Engineer: This site on the Corynebacterium RNA polymerase sigma factor SigK mixes greasy and aromatic side chains with many charged ones. How does a 64-residue minibinder cover the first kind while satisfying the second?

The target is: MDLSSEELLVQVATGDKRAFGELYDRLASRVMGICMQVLRNRAIAEEITQEVFVEIWRTAPMFSPERGSAQGWVLRLARSRAIDKLRSRMAALARDERTTMLEQLTRYIDVEEDAITSVEGEHLRAAVNDIGEPHRTAIMLTYFGGLTQQQLADHLGIPLGTAKTRVRDGLKKLKSALHVTNKKEAR

The starting binder is: NPEDDERELFRIFDDALGRLPRFLKNFEGDIDDEDDSEEIFDRVEDLSIDFLAKILVFIERIRQ

Backbone model:
Amino acid sequence: MDLSSEELLVQVATGDKRAFGELYDRLASRVMGICMQVLRNRAIAEEITQEVFVEIWRTAPMFSPERGSAQGWVLRLARSRAIDKLRSRMAALARDERTTMLEQLTRYIDVEEDAITSVEGEHLRAAVNDIGEPHRTAIMLTYFGGLTQQQLADHLGIPLGTAKTRVRDGLKKLKSALHVTNKKEAR
Amino acid sequence: NPEDDERELFRIFDDALGRLPRFLKNFEGDIDDEDDSEEIFDRVEDLSIDFLAKILVFIERIRQ
């Protein structure tokens, strides 16, 4: 009888190399898929896939079957490492390239309404303008700028809790504004 | 070709501008609830990451 992925991971925690090989055979393509989805670069996704399985070998004792499936645990790890790598690659970009991209995006949002081709995009543009500061800046820097909430806090010189609240309240205001706009333009 | 590059960049922008409102309109959770707040943050981060990956690919391509 074949072992479950949960049972395999428990055996990996004891140093069982055959269980590790079987776990790899079952999950490597899914791990690679997540890494490709995040990184959009095959060579880097292959690198991160290998690093994920090295880390699974090292950290298998931390897996708890009562908290979730082995696949969920593995794929969550894979996604986290892929995002870490993406953020590292973004950080390696020159600061002026990031600033220029955000300035181009801001001008794209502010250019004639005809430049935005989707109904949803026009709704977001209008909603972002309606919610005002400080929430607009929080949304722009996190969603479009890629800052984590901690990085937003550091950038603005505010406490982490304040940064989190600005993002949450900004999303709440956006959702409310989009519902009003949707009702006016629905059908 | 600079005009083709600009059109590709604007396509990436327009996609990102459309995806966030689609998610927000379909999100049924309560943003003030702690668990739902964490879910919305995770999902919005997913959308942001996808946008940034496309931007990074674009920038690296035009450098070549």

Analyst: Every structure and binding effect we discuss is computed rather than measured. Each round makes swaps in the best binder so far, the reference.

Engineer: Take L9→A + F13→L + S48→L. L9 grazes target Q104, F13 lies against target M101, Q104, L105 and Y108, and S48 hydrogen-bonds to the target backbone at T142 and Y143.

Analyst: Predicted affinity falls sharply, and no reliable pose emerges. Lost packing and the missing serine hydroxyl are both plausible causes.

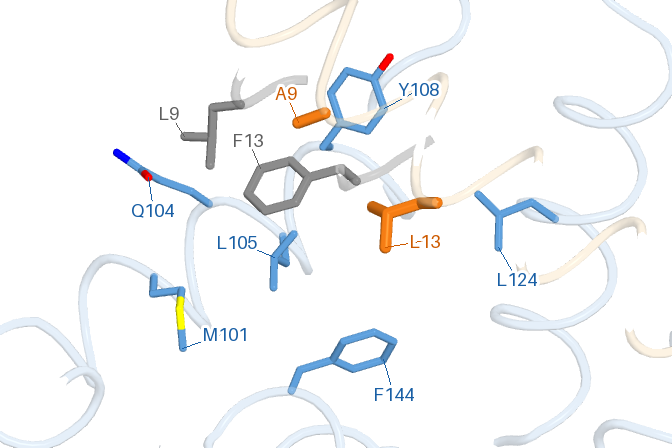
F13→L and L9→A near target Q104, L105 and Y108, with old side chains gray, new ones orange and target residues blue. These views use one predicted model apiece and draw its polar contacts as dashes; the text counts only contacts that most of the models share.

Engineer: What about L20→N + P21→F + A53→Y? L20 touches target L124 and Y143, P21 meets target E120, L124 and L178, and A53 rests on target R40.

Analyst: It scores far below the reference, with no trustworthy placement. Asparagine may suit the greasy patch poorly, and the rings may crowd their neighbors.

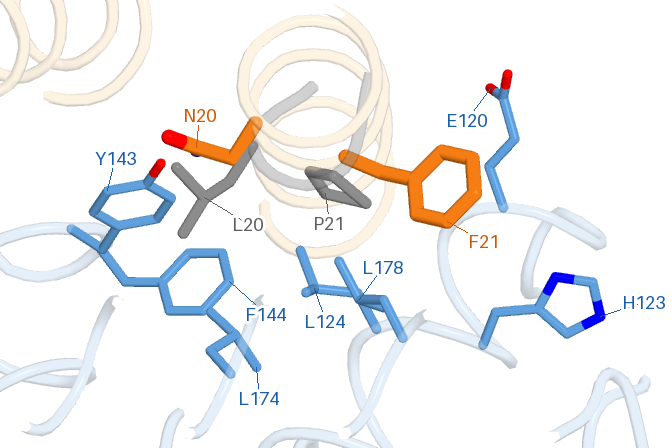
P21→F and L20→N near target E120, L124, Y143 and L178.

Engineer: And D14→S + D46→E + S48→W? D14 hydrogen-bonds to target T117, D46 pairs with target R79, and S48 holds the target backbone.

Analyst: The predicted effect is strongly negative, and the pose is uncertain. Replacing S48 with something bulky is again a suspect, though not isolated.

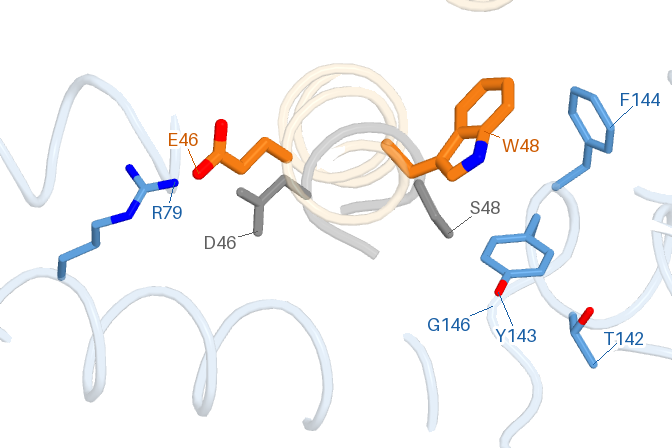
S48→W and D46→E near target R79, T142 and Y143.

Engineer: Consider R22→L + K25→A + E45→D. R22 and E45 form salt bridges with target E120 and R87 respectively, while K25 leans on target L178 and N182.

Analyst: That ranks lower. Binder positions 22 and 25 lose steady contact, and the shorter aspartate hardly reaches target R87. A new bridge from binder E6 to target R107 apparently cannot compensate.

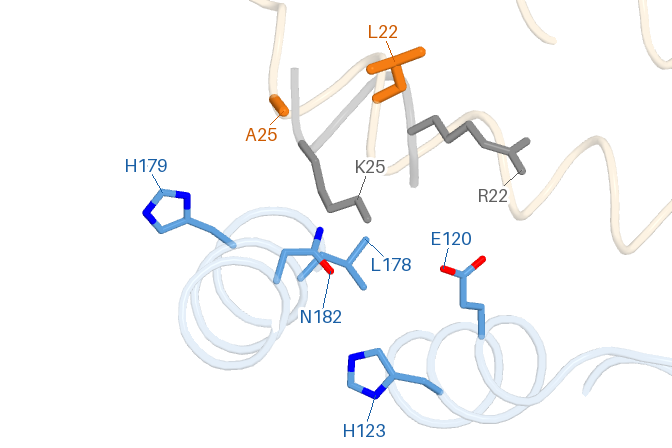
K25→A and R22→L near target E120, L178 and N182.

Engineer: How about L24→R + D50→E + L56→S? L24 sits against target L174 and L178, D50 pairs with target R40, and L56 covers target L86, R89, M90 and L93.

Analyst: These are expected to hurt badly. There is no dependable pose to inspect, but turning two interface leucines polar probably sacrifices hydrophobic burial.

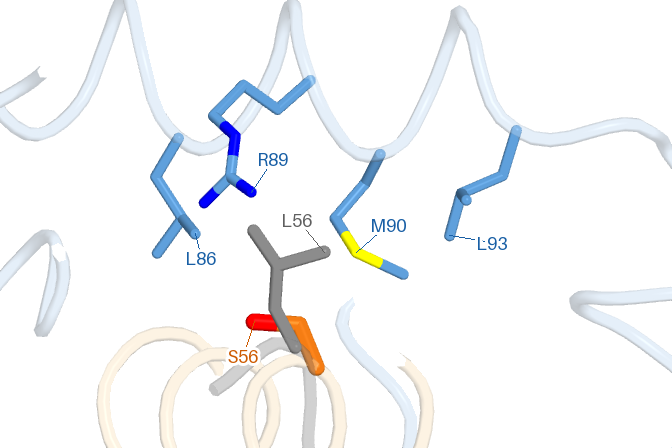
L56→S near target L86, R89, M90 and L93.

Engineer: What does F13→R do alone? The ring spans target M101, Q104, L105 and Y108.

Analyst: Predicted affinity is about level, so the start remains the reference. Arginine lies along target Y108 and A115 and hydrogen-bonds to the Y108 backbone, perhaps offsetting the lost ring contacts.

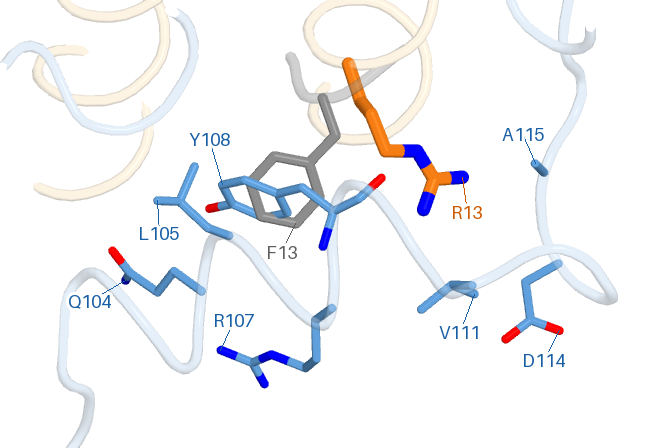
F13→R near target Q104, L105, Y108 and A115.

Engineer: Then F51→M + L56→G + R63→Q? F51 touches target F144, L56 covers the patch around target M90, and R63 pairs with target E97.

Analyst: The predicted effect is negative. Methionine still reaches target F144, but glycine and glutamine make no lasting contact, which points toward those two swaps. Glycine may also destabilize the helix.

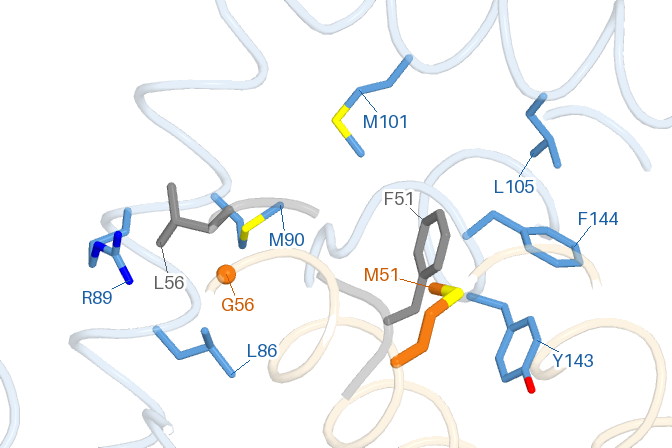
L56→G and F51→M near target L86, M90 and F144.

Engineer: And L20→I by itself, where leucine meets target L124 and Y143?

Analyst: Predicted affinity falls. Isoleucine contacts target F144 instead, and the backbone of binder A16 loses its hydrogen bond to target Y143. Both side chains are greasy and equal in size, so shape probably matters here.

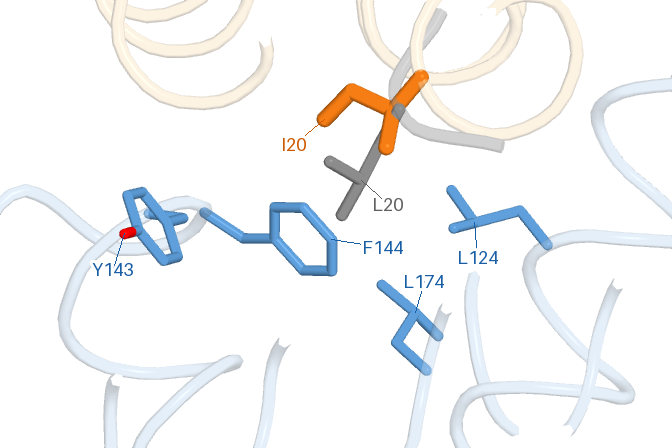
L20→I near target L124, Y143 and F144.

Engineer: Take F10→L + F27→E + I59→H. F10 rests on target Y108, the backbone of loop residue F27 bonds to target K175, and I59 touches target L93.

Analyst: It ranks far lower and has no convincing pose. Less hydrophobic coverage from both helices could be responsible, as could an altered loop.

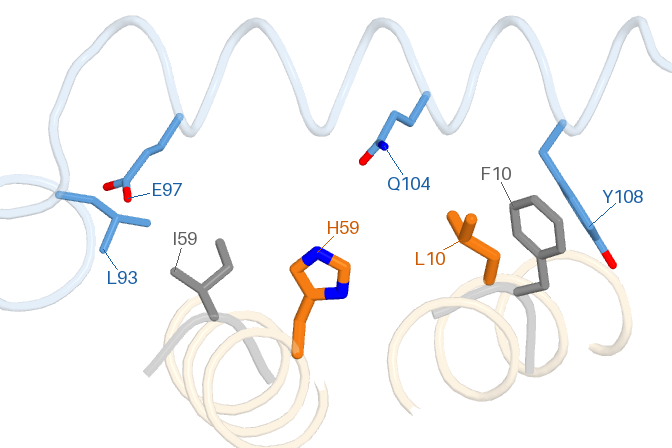
I59→H and F10→L, laid onto the earlier design's pose, near target L93 and Y108.

Engineer: What about I31→F? This loop isoleucine lies among target R168, K172 and K175.

Analyst: Predicted affinity rises, and this becomes the reference. The ring keeps target K172 and K175 and reaches L171, which now touches binder L20 and loses binder I40 and F41. A broader side chain probably covers that leucine and the lysines' carbon stems better.

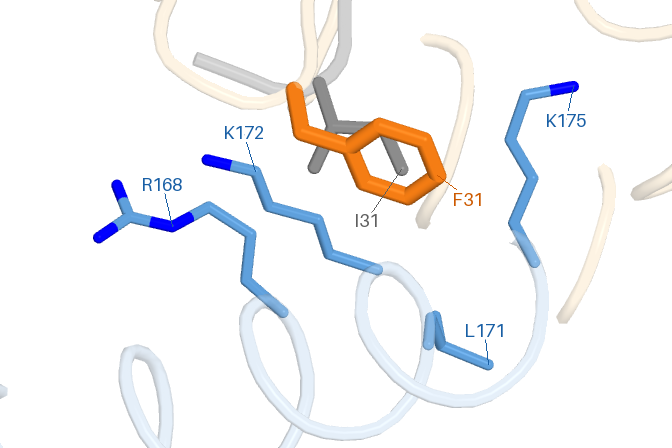
I31→F near target R168, L171, K172 and K175.

Engineer: Now E6→R + P21→A + A53→S. E6 has no steady partner, P21 meets target E120, L124 and L178, and A53 touches target R40.

Analyst: This scores above the reference, and all three swaps carry forward. R6 stays unengaged, alanine keeps proline's partners, and serine hydrogen-bonds to target R40 while also touching L86. That bond could help, as could alanine's better fit to a helix, but their shares cannot be separated.

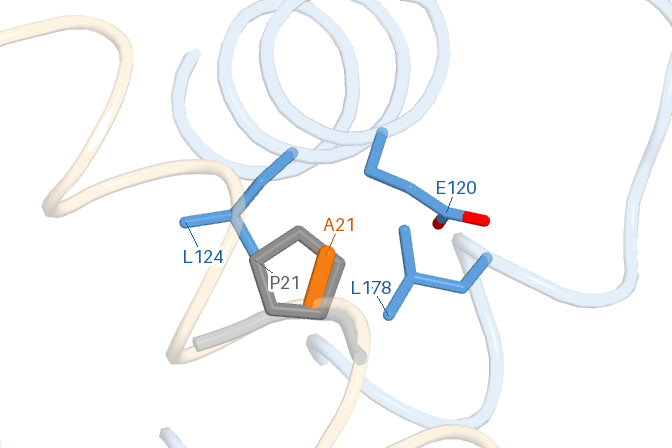
P21→A near target E120, L124 and L178.

Engineer: How does K25→L + D50→E + E60→D fare? K25 now pairs with target E120, bonds to H123 and touches L178. D50 and E60 bridge to target R40 and R89 respectively.

Analyst: It ranks about even, so the reference stands. Leucine settles against target L178, H179 and N182, binder D60 keeps its bridge, and E50 only brushes target R40. New packing may balance lost polar contacts.

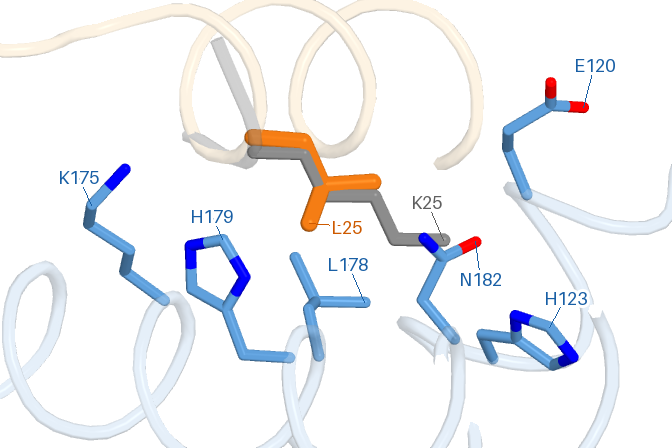
K25→L near target E120, H123, L178 and H179.

Engineer: And R6→I + L9→I + S48→W? R6 is free of the target, L9 touches target Q104, and S48 bonds to the backbone of target Y143.

Analyst: Predicted affinity falls steeply. Neither isoleucine holds a contact, and tryptophan lies against target R87 and Y143 without the backbone bond. Together with the earlier S48 swaps, this suggests that bulk cannot replace the small hydroxyl.

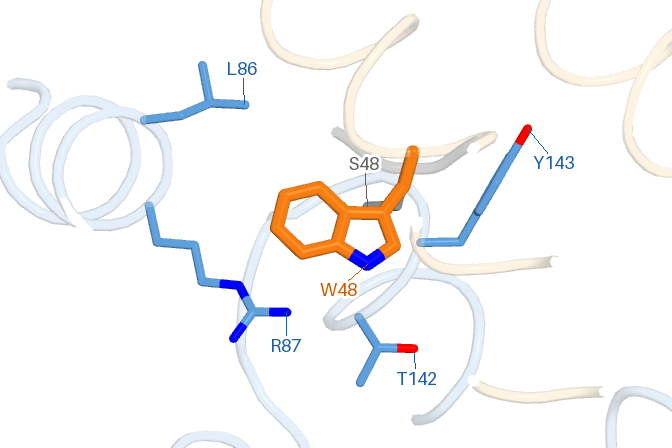
S48→W near target R87, T142 and Y143.

Engineer: Consider F10→W + L17→S + K25→L. F10 touches target Y108, L17 contacts target Y108, G121, L124 and F144, and K25 engages target E120, H123 and L178.

Analyst: The predicted effect is positive, giving a new reference. Tryptophan hydrogen-bonds to target Q104 and spreads over R107, Y108 and A115. Serine bonds to target Y108 and still touches L124, while leucine meets target L178 and H179. K25→L was part of a neutral set before, so the other two swaps are likelier contributors, though neither is isolated.

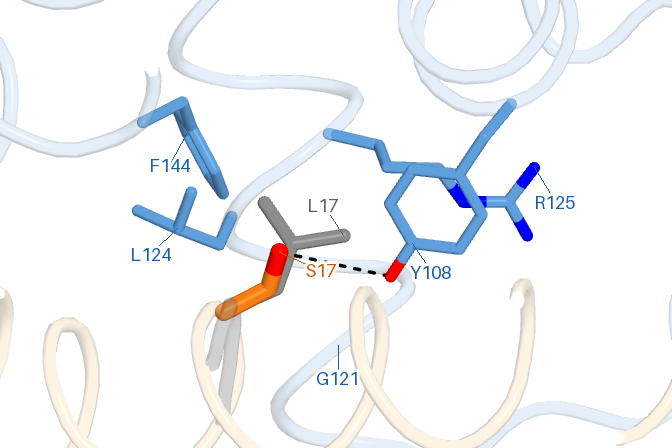
L17→S near target Y108, G121, L124 and F144.

Engineer: What of F13→K + F41→M + V57→A? F13 covers target Q104, L105 and Y108, F41 meets target Q149, K164, V167 and R168, and V57 touches target R40.

Analyst: They are expected to hurt. Lysine bonds to the backbone of target Q104 and keeps L105 but leaves Y108, and binder W10 loses its hydrogen bond. Methionine retains only target V167 and R168, while alanine still touches R40. Since arginine is tolerated at binder position 13, lost packing seems a likelier cause than charge alone.

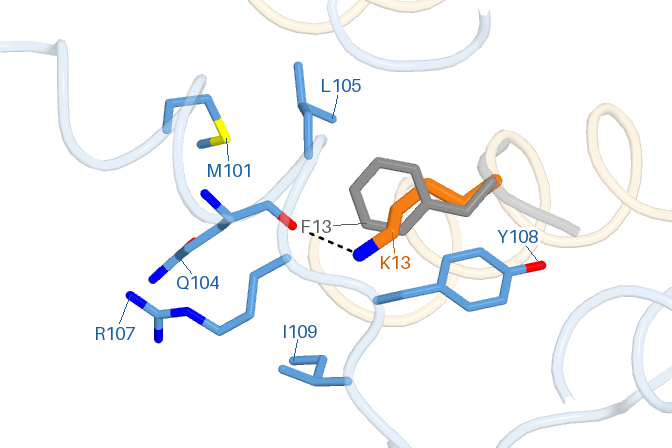
F13→K near target Q104, L105 and Y108.

Engineer: Which design comes out best overall?

Analyst: The one carrying E6→R + F10→W + L17→S + P21→A + K25→L + I31→F + A53→S. It ranks far higher than the start, with a confidently predicted interface.

Its sequence is: NPEDDRRELWRIFDDASGRLARFLLNFEGDFDDEDDSEEIFDRVEDLSIDFLSKILVFIERIRQ

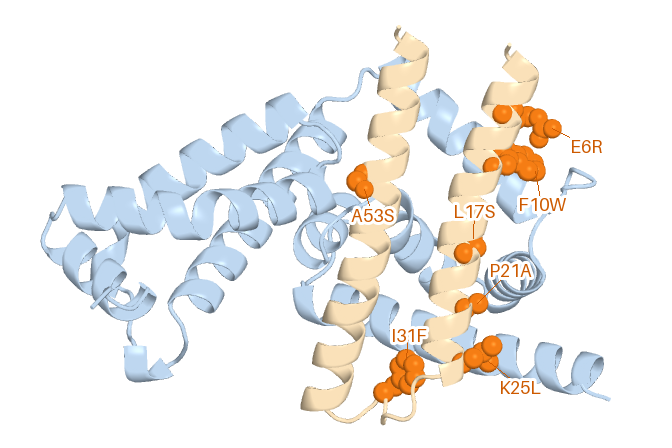
The final complex, with the target pale blue, the binder pale orange and side chains that differ from the start as orange spheres.

Engineer: So what does this target want from a binder?

Analyst: The predictions favor well-shaped hydrophobic packing with small hydrogen-bonding residues alongside. Single swaps give the clearest lessons: phenylalanine at binder 31 against target L171 and its neighboring lysines, leucine rather than isoleucine at 20 against target L124 and Y143, and either phenylalanine or arginine at 13 along target Y108.

Grouped swaps make the rest more tentative. On the binder's first helix, they favor tryptophan at 10 and serine at 17 around target Y108, with alanine at 21 and leucine at 24 near target L178. On the second, they favor phenylalanine at 41 against target V167, serine at 48 for the target backbone at Y143, serine at 53 for target R40, and leucine at 56 over target M90. Acidic residues at binder 45, 46, 50 and 60 meet the target's arginines.

The predictions argue against bulk at binder 48, polar replacements for the leucines at 20, 24 and 56, glycine at 56, and swaps that give up salt bridges without making contacts of their own.